Researcher: The target is a plasmid stabilization protein from Actinomycetes, possibly a single domain of it: MTYTVRVTSAARRQIRKLPRDGQERVLAVLSLLADEPRPPASKKLTGRSAWRVRTGNWRVIYEIHDDELLIMVIAAGNRRDVYRG

The starting nanobody is: QVQLVESGGGLVQPGGSLRLSCAASGFSFSLFPNIAIGWFRQAPGQGLEAVAAINLGSGSTYYADSVKGRFTISRDNSKNTLYLQMNSLRAEDTAVYYCAADAWADEFTSSNALYWGQGTLVTVSS

Predicted structure:
């Protein structure tokens, strides 16, 4: 099963603030999620219908919509930001 | 690694045609409808000019006024390749043509482009 990837306006703005290598890493990890939305390195966030995956110093928060074969990226940022994870 | 590789440039007479190709790797056109991809050109001694772009999801296109009606942008998702069909070529179309992509911005501009090809030269001359 291959999923389509969409990015919210808020997440897009967050990704644009990352250094260029962070922007590239995010695109690479999303390409992998399209083929495997729940890789072993991902984690479902407690109390939310959302998942987290890390790539380098960055983390990506996303939703999985299996009925639509869709991944919706809702946030991205530096993994050192402990406020929201 | 995302890579963009242009081909199809060359020497052509005024009024002639060329088709430029841009082969993309490191992401899939069919899986990422938020990516805009297109062409810039730079004539000798000039700045970059946006020529044409397409949004891979919506299919919406942009053309510079100088090329409308003569150039057509298209893509083949199965080959992960972008095309620029250039008809009725003029001397002022002489430039290096660059393929460029942006996954994260609202506007297709040279400052927003994340990935660039190395360029392919188009010379329109008798």

How does it sit?

Modeller: All structures and outcomes here are computed, with no experimental confirmation. Numbering runs sequentially along each chain, not by an antibody scheme.

In the binder's CDR1 loop, Leu31 and Asn34 hydrogen-bond to a target strand, while Phe32 lies between that strand and a helix. In CDR3, Trp104 rests against the target's helices, Asp106 pairs with target Arg12, and Tyr115 covers target Glu24 and Leu27.

Researcher: What is the verdict on the binder substitutions Leu31Gly and Pro33Tyr?

Modeller: Unfavourable; predicted binding goes down. Leu31 touched target Thr2 and paired backbones with Val5, while Pro33 met Thr4. The variant has no reliable placement. Adding glycine and removing proline may loosen the loop, but their effects cannot be separated.

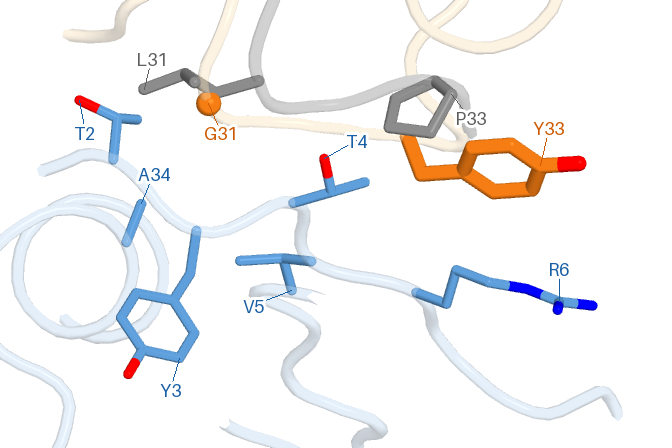
Leu31Gly and Pro33Tyr near target Thr2, Thr4 and Val5, with old side chains gray, new ones orange and target residues blue. Here and below, any dashes link polar atoms that lie close in one sampled model; the text follows the consensus of the predictions, so the two can differ.

Researcher: With Phe27Pro and Leu31Arg, is binding tightened or loosened?

Modeller: Loosened, by the look of the prediction. Binder Phe27 only grazed target Ser31, and Leu31 held the strand. The new arrangement is uncertain; either proline's backbone constraint or arginine's charge could be responsible.

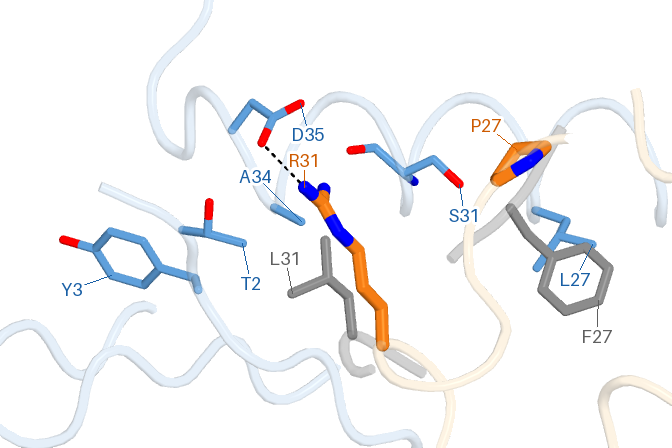
Phe27Pro and Leu31Arg near target Thr2, Ser31 and Ala34.

Researcher: Which direction does binding move with Trp104Ala?

Modeller: Sharply downward, as modelled. The tryptophan contacted target Ile15, Arg16, Gln23, Val26, Leu27 and Leu30. A methyl group probably leaves this largely hydrophobic pocket empty, and no dependable complex emerges.

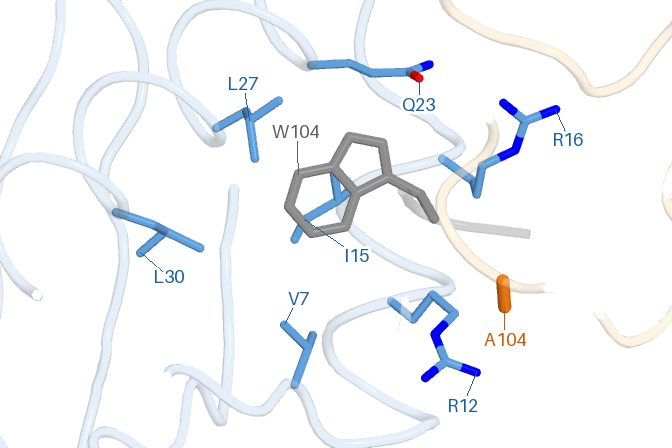
Trp104Ala laid onto the earlier pose, with target Ile15, Gln23 and Leu27.

Researcher: Does the binder attach better after Ala105Gln?

Modeller: No, it is predicted to attach less well. Alanine just brushed target Arg12 and Arg16, and glutamine cannot be placed with confidence, so the contacts leave this unexplained.

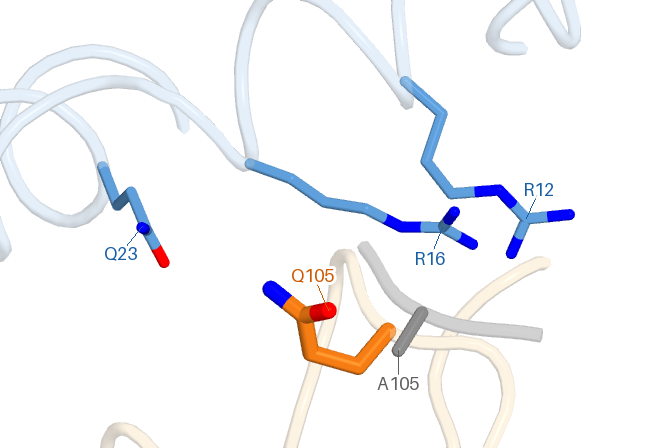
Ala105Gln beside target Arg12, Arg16 and Gln23.

Researcher: How would you judge Trp104Ser?

Modeller: Very unfavourable; expected binding falls steeply. No trustworthy pose remains. Small, polar serine presumably cannot replace the ring's broad contact with the target helices.

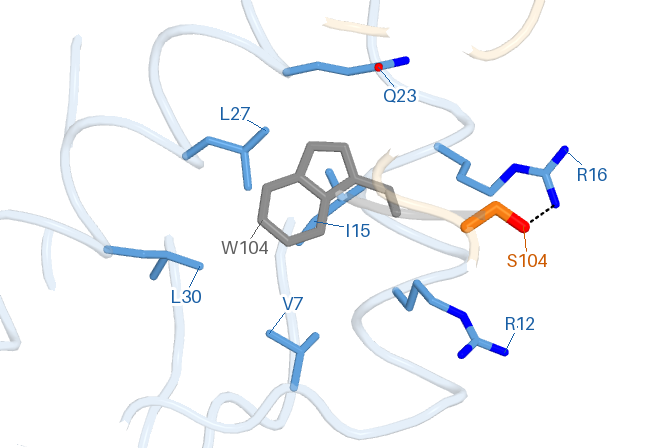
Trp104Ser among target Ile15, Leu27 and Leu30.

Researcher: Does Trp104Gln tighten or loosen binding?

Modeller: It loosens modelled binding greatly. Glutamine is longer than serine and can hydrogen-bond, but lacks the flat hydrophobic face that target Ile15 and Leu27 seem to need. Its placement is unresolved.

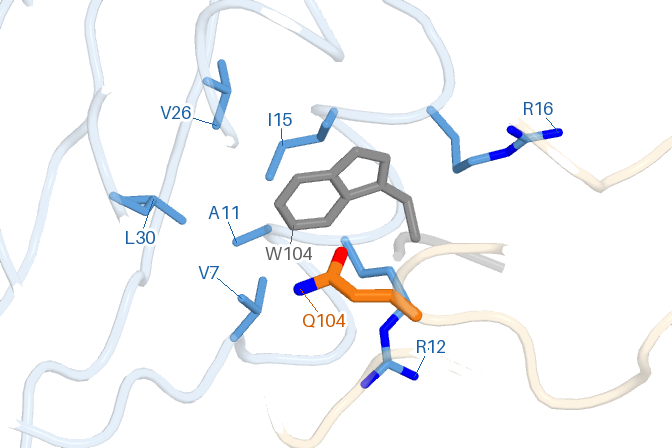
Trp104Gln overlaid on the earlier pose, with target Ile15, Val26 and Leu30.

Researcher: Which way does binding go with Ala113Val?

Modeller: Upward in the prediction, so this variant replaces the starting design as the current lead. Both residues hydrogen-bond through their backbone to target Arg20, and binder Trp104 loses contact with target Leu30. Neither observation explains the gain.

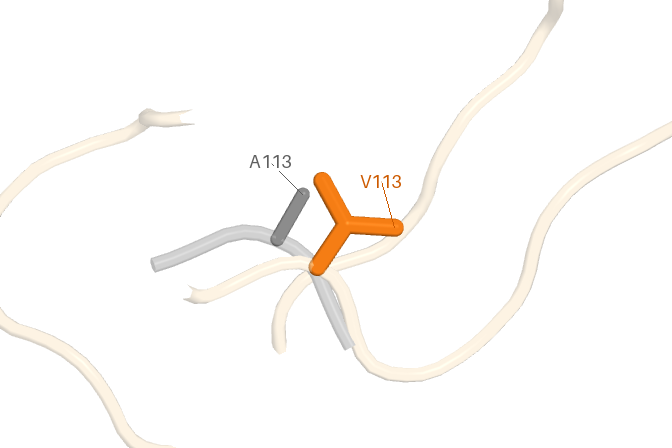
Ala113Val, with no target residue near enough to draw.

Researcher: Do Ala103Leu and Asp106Tyr improve attachment over that lead?

Modeller: No, predicted attachment is weaker. Leucine packs against target Leu27, which alanine hardly reached, and Trp104 regains target Leu30. However, tyrosine merely leans on target Arg12, where aspartate formed salt bridges with Arg12 and Arg16. The lost charge pairing may outweigh the added packing, though neither substitution is isolated.

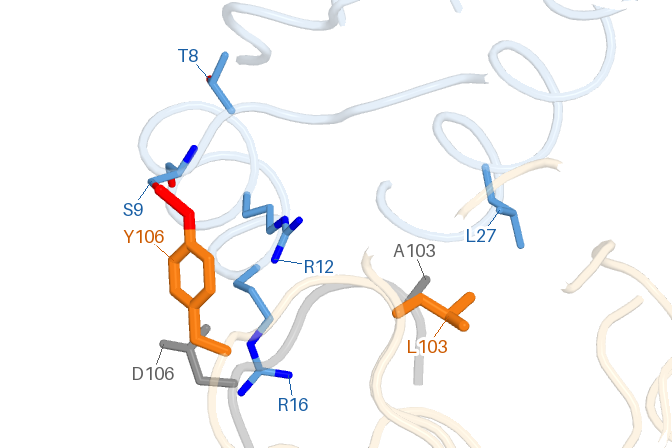
Ala103Leu and Asp106Tyr near target Arg12, Arg16 and Leu27.

Researcher: What verdict does Asn34Trp get?

Modeller: Unfavourable; computed binding drops. Asparagine hydrogen-bonded to the backbone of target Val7. Tryptophan may be too bulky there, although without a credible pose that remains a guess.

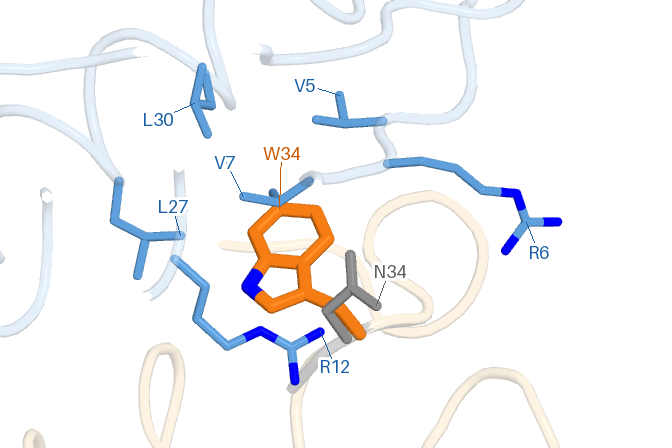
Asn34Trp near target Val5, Val7 and Leu27.

Researcher: Is binding tighter or looser with Ala105Asp?

Modeller: Looser, as predicted here. In the current lead, alanine contacts target Arg16 and its backbone hydrogen-bonds to Arg12. Aspartate only skims both, so a nearby opposite charge does not guarantee a salt bridge. New contacts from binder Trp104 and Asn112 apparently fail to compensate.

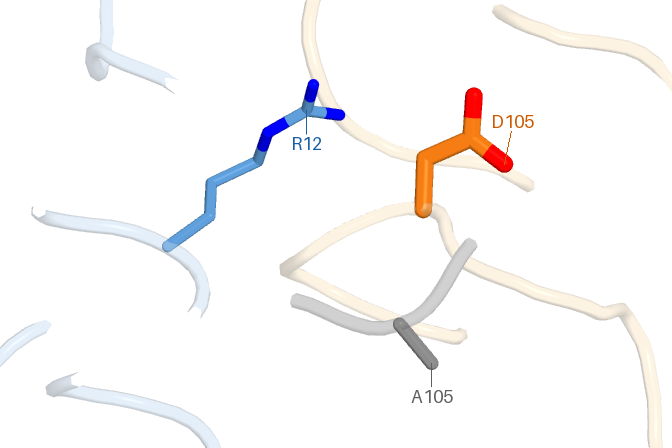
Ala105Asp beside target Arg12, with the old binder laid onto the new pose.

Researcher: Where does Trp104Asp take binding?

Modeller: Far downward, by prediction. In the current lead, tryptophan nestles among target Val7, Ile15, Gln23, Val26 and Leu27, with hydrogen bonds to Arg12 and the Gln23 backbone. Burying a charge there is probably costly, and the variant finds no convincing fit.

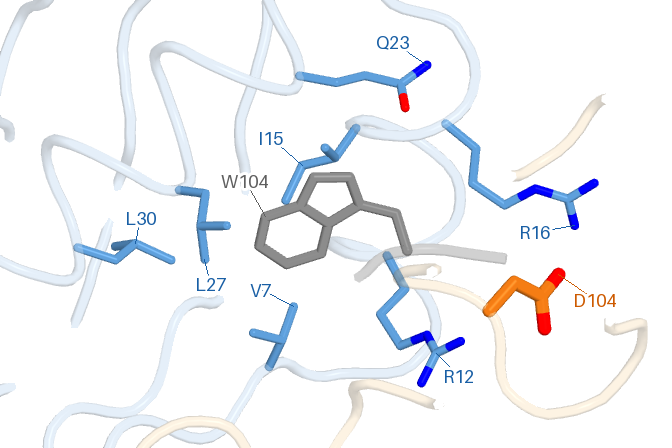
Trp104Asp superimposed on the earlier pose, with target Val7, Ile15 and Leu27.

Researcher: Does it hold on better with Trp104Tyr?

Modeller: No, the modelled hold is much weaker. The binder's position becomes uncertain, suggesting that aromaticity alone is insufficient. The pocket may need tryptophan's fused rings and its hydrogen bond to target Gln23.

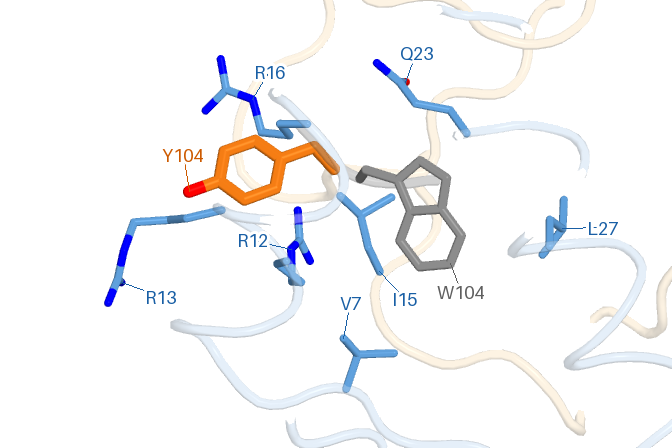
Trp104Tyr laid onto the earlier pose, with target Ile15, Gln23 and Leu27.

Researcher: What is your verdict on Leu31Ile with Asn34Phe?

Modeller: Very favourable; predicted binding rises greatly, and both join Val113 in the current lead. Ile31 keeps the contact with target Thr2 and the backbone pairing with Val5, and adds Ala34. Phe34 trades a hydrogen bond for packing against target Val5, Val7, Arg12 and Leu27. Trp104's backbone also gains a bond to target Arg16.

Phenylalanine plausibly fills a hydrophobic gap too tight for tryptophan, but the credit belongs to the pair.

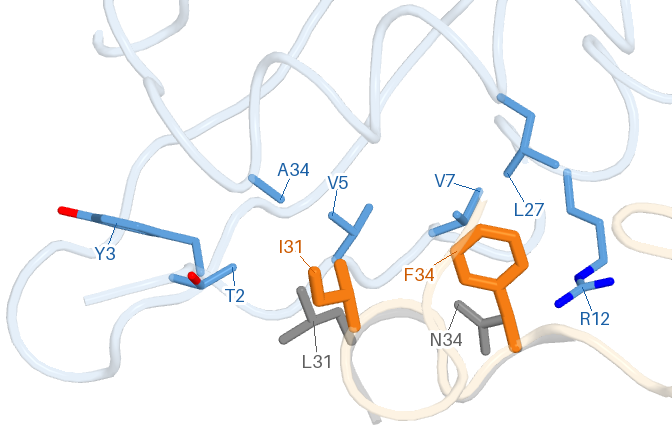
Leu31Ile and Asn34Phe among target Val5, Val7, Leu27 and Ala34.

Researcher: Does Ala105Tyr tighten or loosen things?

Modeller: It tightens predicted binding and enters the current lead. Alanine was making only glancing contact, whereas tyrosine lies against target Arg16 and hydrogen-bonds through its backbone to Arg12. Binder Ile31 gains packing with target Val5 and Asp106 a salt bridge to Arg12, while Trp104 stops packing against Arg16. A ring may offer arginine a broader surface than glutamine or aspartate did, though those appeared in earlier leads.

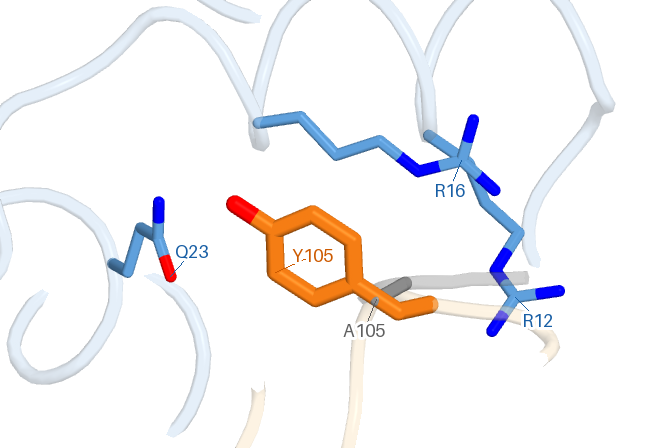
Ala105Tyr beside target Arg12, Arg16 and Gln23.

Researcher: Which direction for Ala103Tyr with Trp104Met?

Modeller: Steeply downward, as computed. Ala103's backbone bonded to target Arg12, and Trp104 filled the pocket; the variant has no secure pose. Losing tryptophan is the likely cause, given its single substitutions, but Tyr103 may contribute.

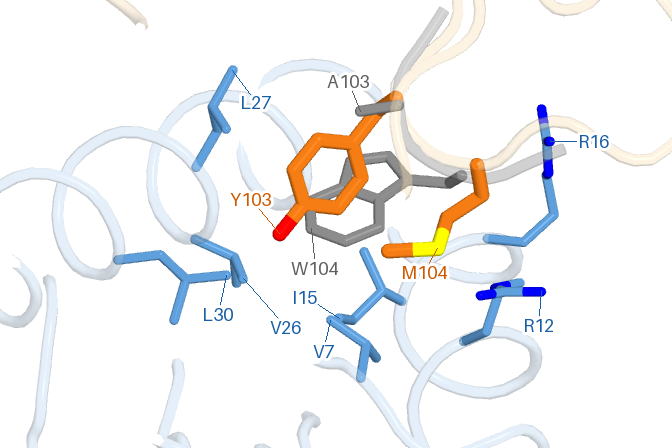
Ala103Tyr and Trp104Met near target Arg12, Ile15 and Leu27.

Researcher: Is attachment better after Phe32Ile and Trp104Leu?

Modeller: No, it is expected to be far worse. Phe32 contacted target Val5, Leu27, Leu30 and Ser31, next to tryptophan's pocket. Both replacements are hydrophobic but smaller, and probably underfill this surface. Their contacts and separate effects are unknown.

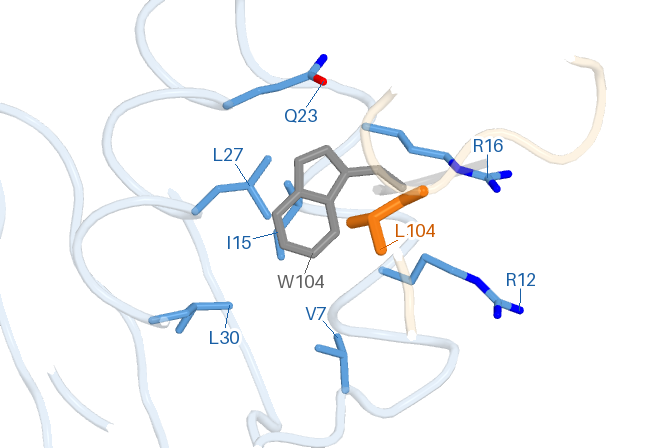
Trp104Leu among target Val7, Ile15 and Leu27.

Researcher: How do you rate Pro33Phe with Tyr115Asn?

Modeller: Very unfavourable; modelled binding falls sharply. Phe33 keeps target Thr4 and adds Arg6, and Phe34 reaches target Leu30. But Asn115 makes no lasting contact where tyrosine covered target Glu24 and Leu27. Binder Ile31 and Phe32 also lose their packing with target Val5, and Ile35 with Leu27. Either tyrosine's removal or a displaced CDR1 could explain it.

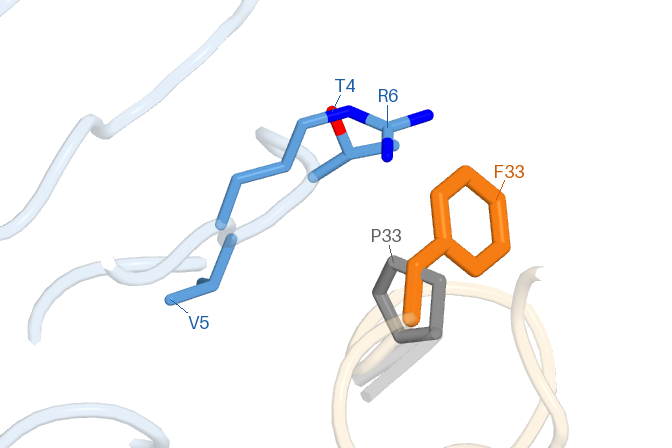
Pro33Phe beside target Thr4, Val5 and Arg6.

Researcher: Which design is best overall?

Modeller: The one carrying Leu31Ile, Asn34Phe, Ala105Tyr and Ala113Val, with a confidently modelled interface and far better predicted binding than the start: QVQLVESGGGLVQPGGSLRLSCAASGFSFSIFPFIAIGWFRQAPGQGLEAVAAINLGSGSTYYADSVKGRFTISRDNSKNTLYLQMNSLRAEDTAVYYCAADAWYDEFTSSNVLYWGQGTLVTVSS

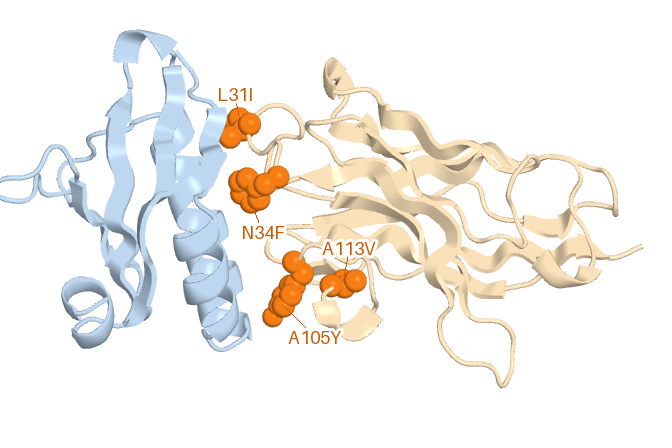
The final complex, with the target pale blue, the binder pale orange and side chains changed from the start as orange spheres.

Researcher: What does this target want from a binder?

Modeller: The predictions favour, above all, tryptophan at binder position 104, in the pocket around target Ile15, Val26 and Leu27. In CDR1, they favour backbone pairing with the target strand and hydrophobic packing from Ile31, Phe32 and Phe34. Target Arg12 and Arg16 appear best served by tyrosine at 105 and an acidic residue at 106. Tyr115 seems worth keeping against target Glu24 and Leu27, and Val113 helps for unclear reasons.

They argue against replacing Trp104, even with another aromatic residue, against tryptophan at 34, and against glutamine or aspartate at 105. Glycine or arginine at 31 and large rings in place of Pro33 also look risky, though that evidence comes only from paired substitutions.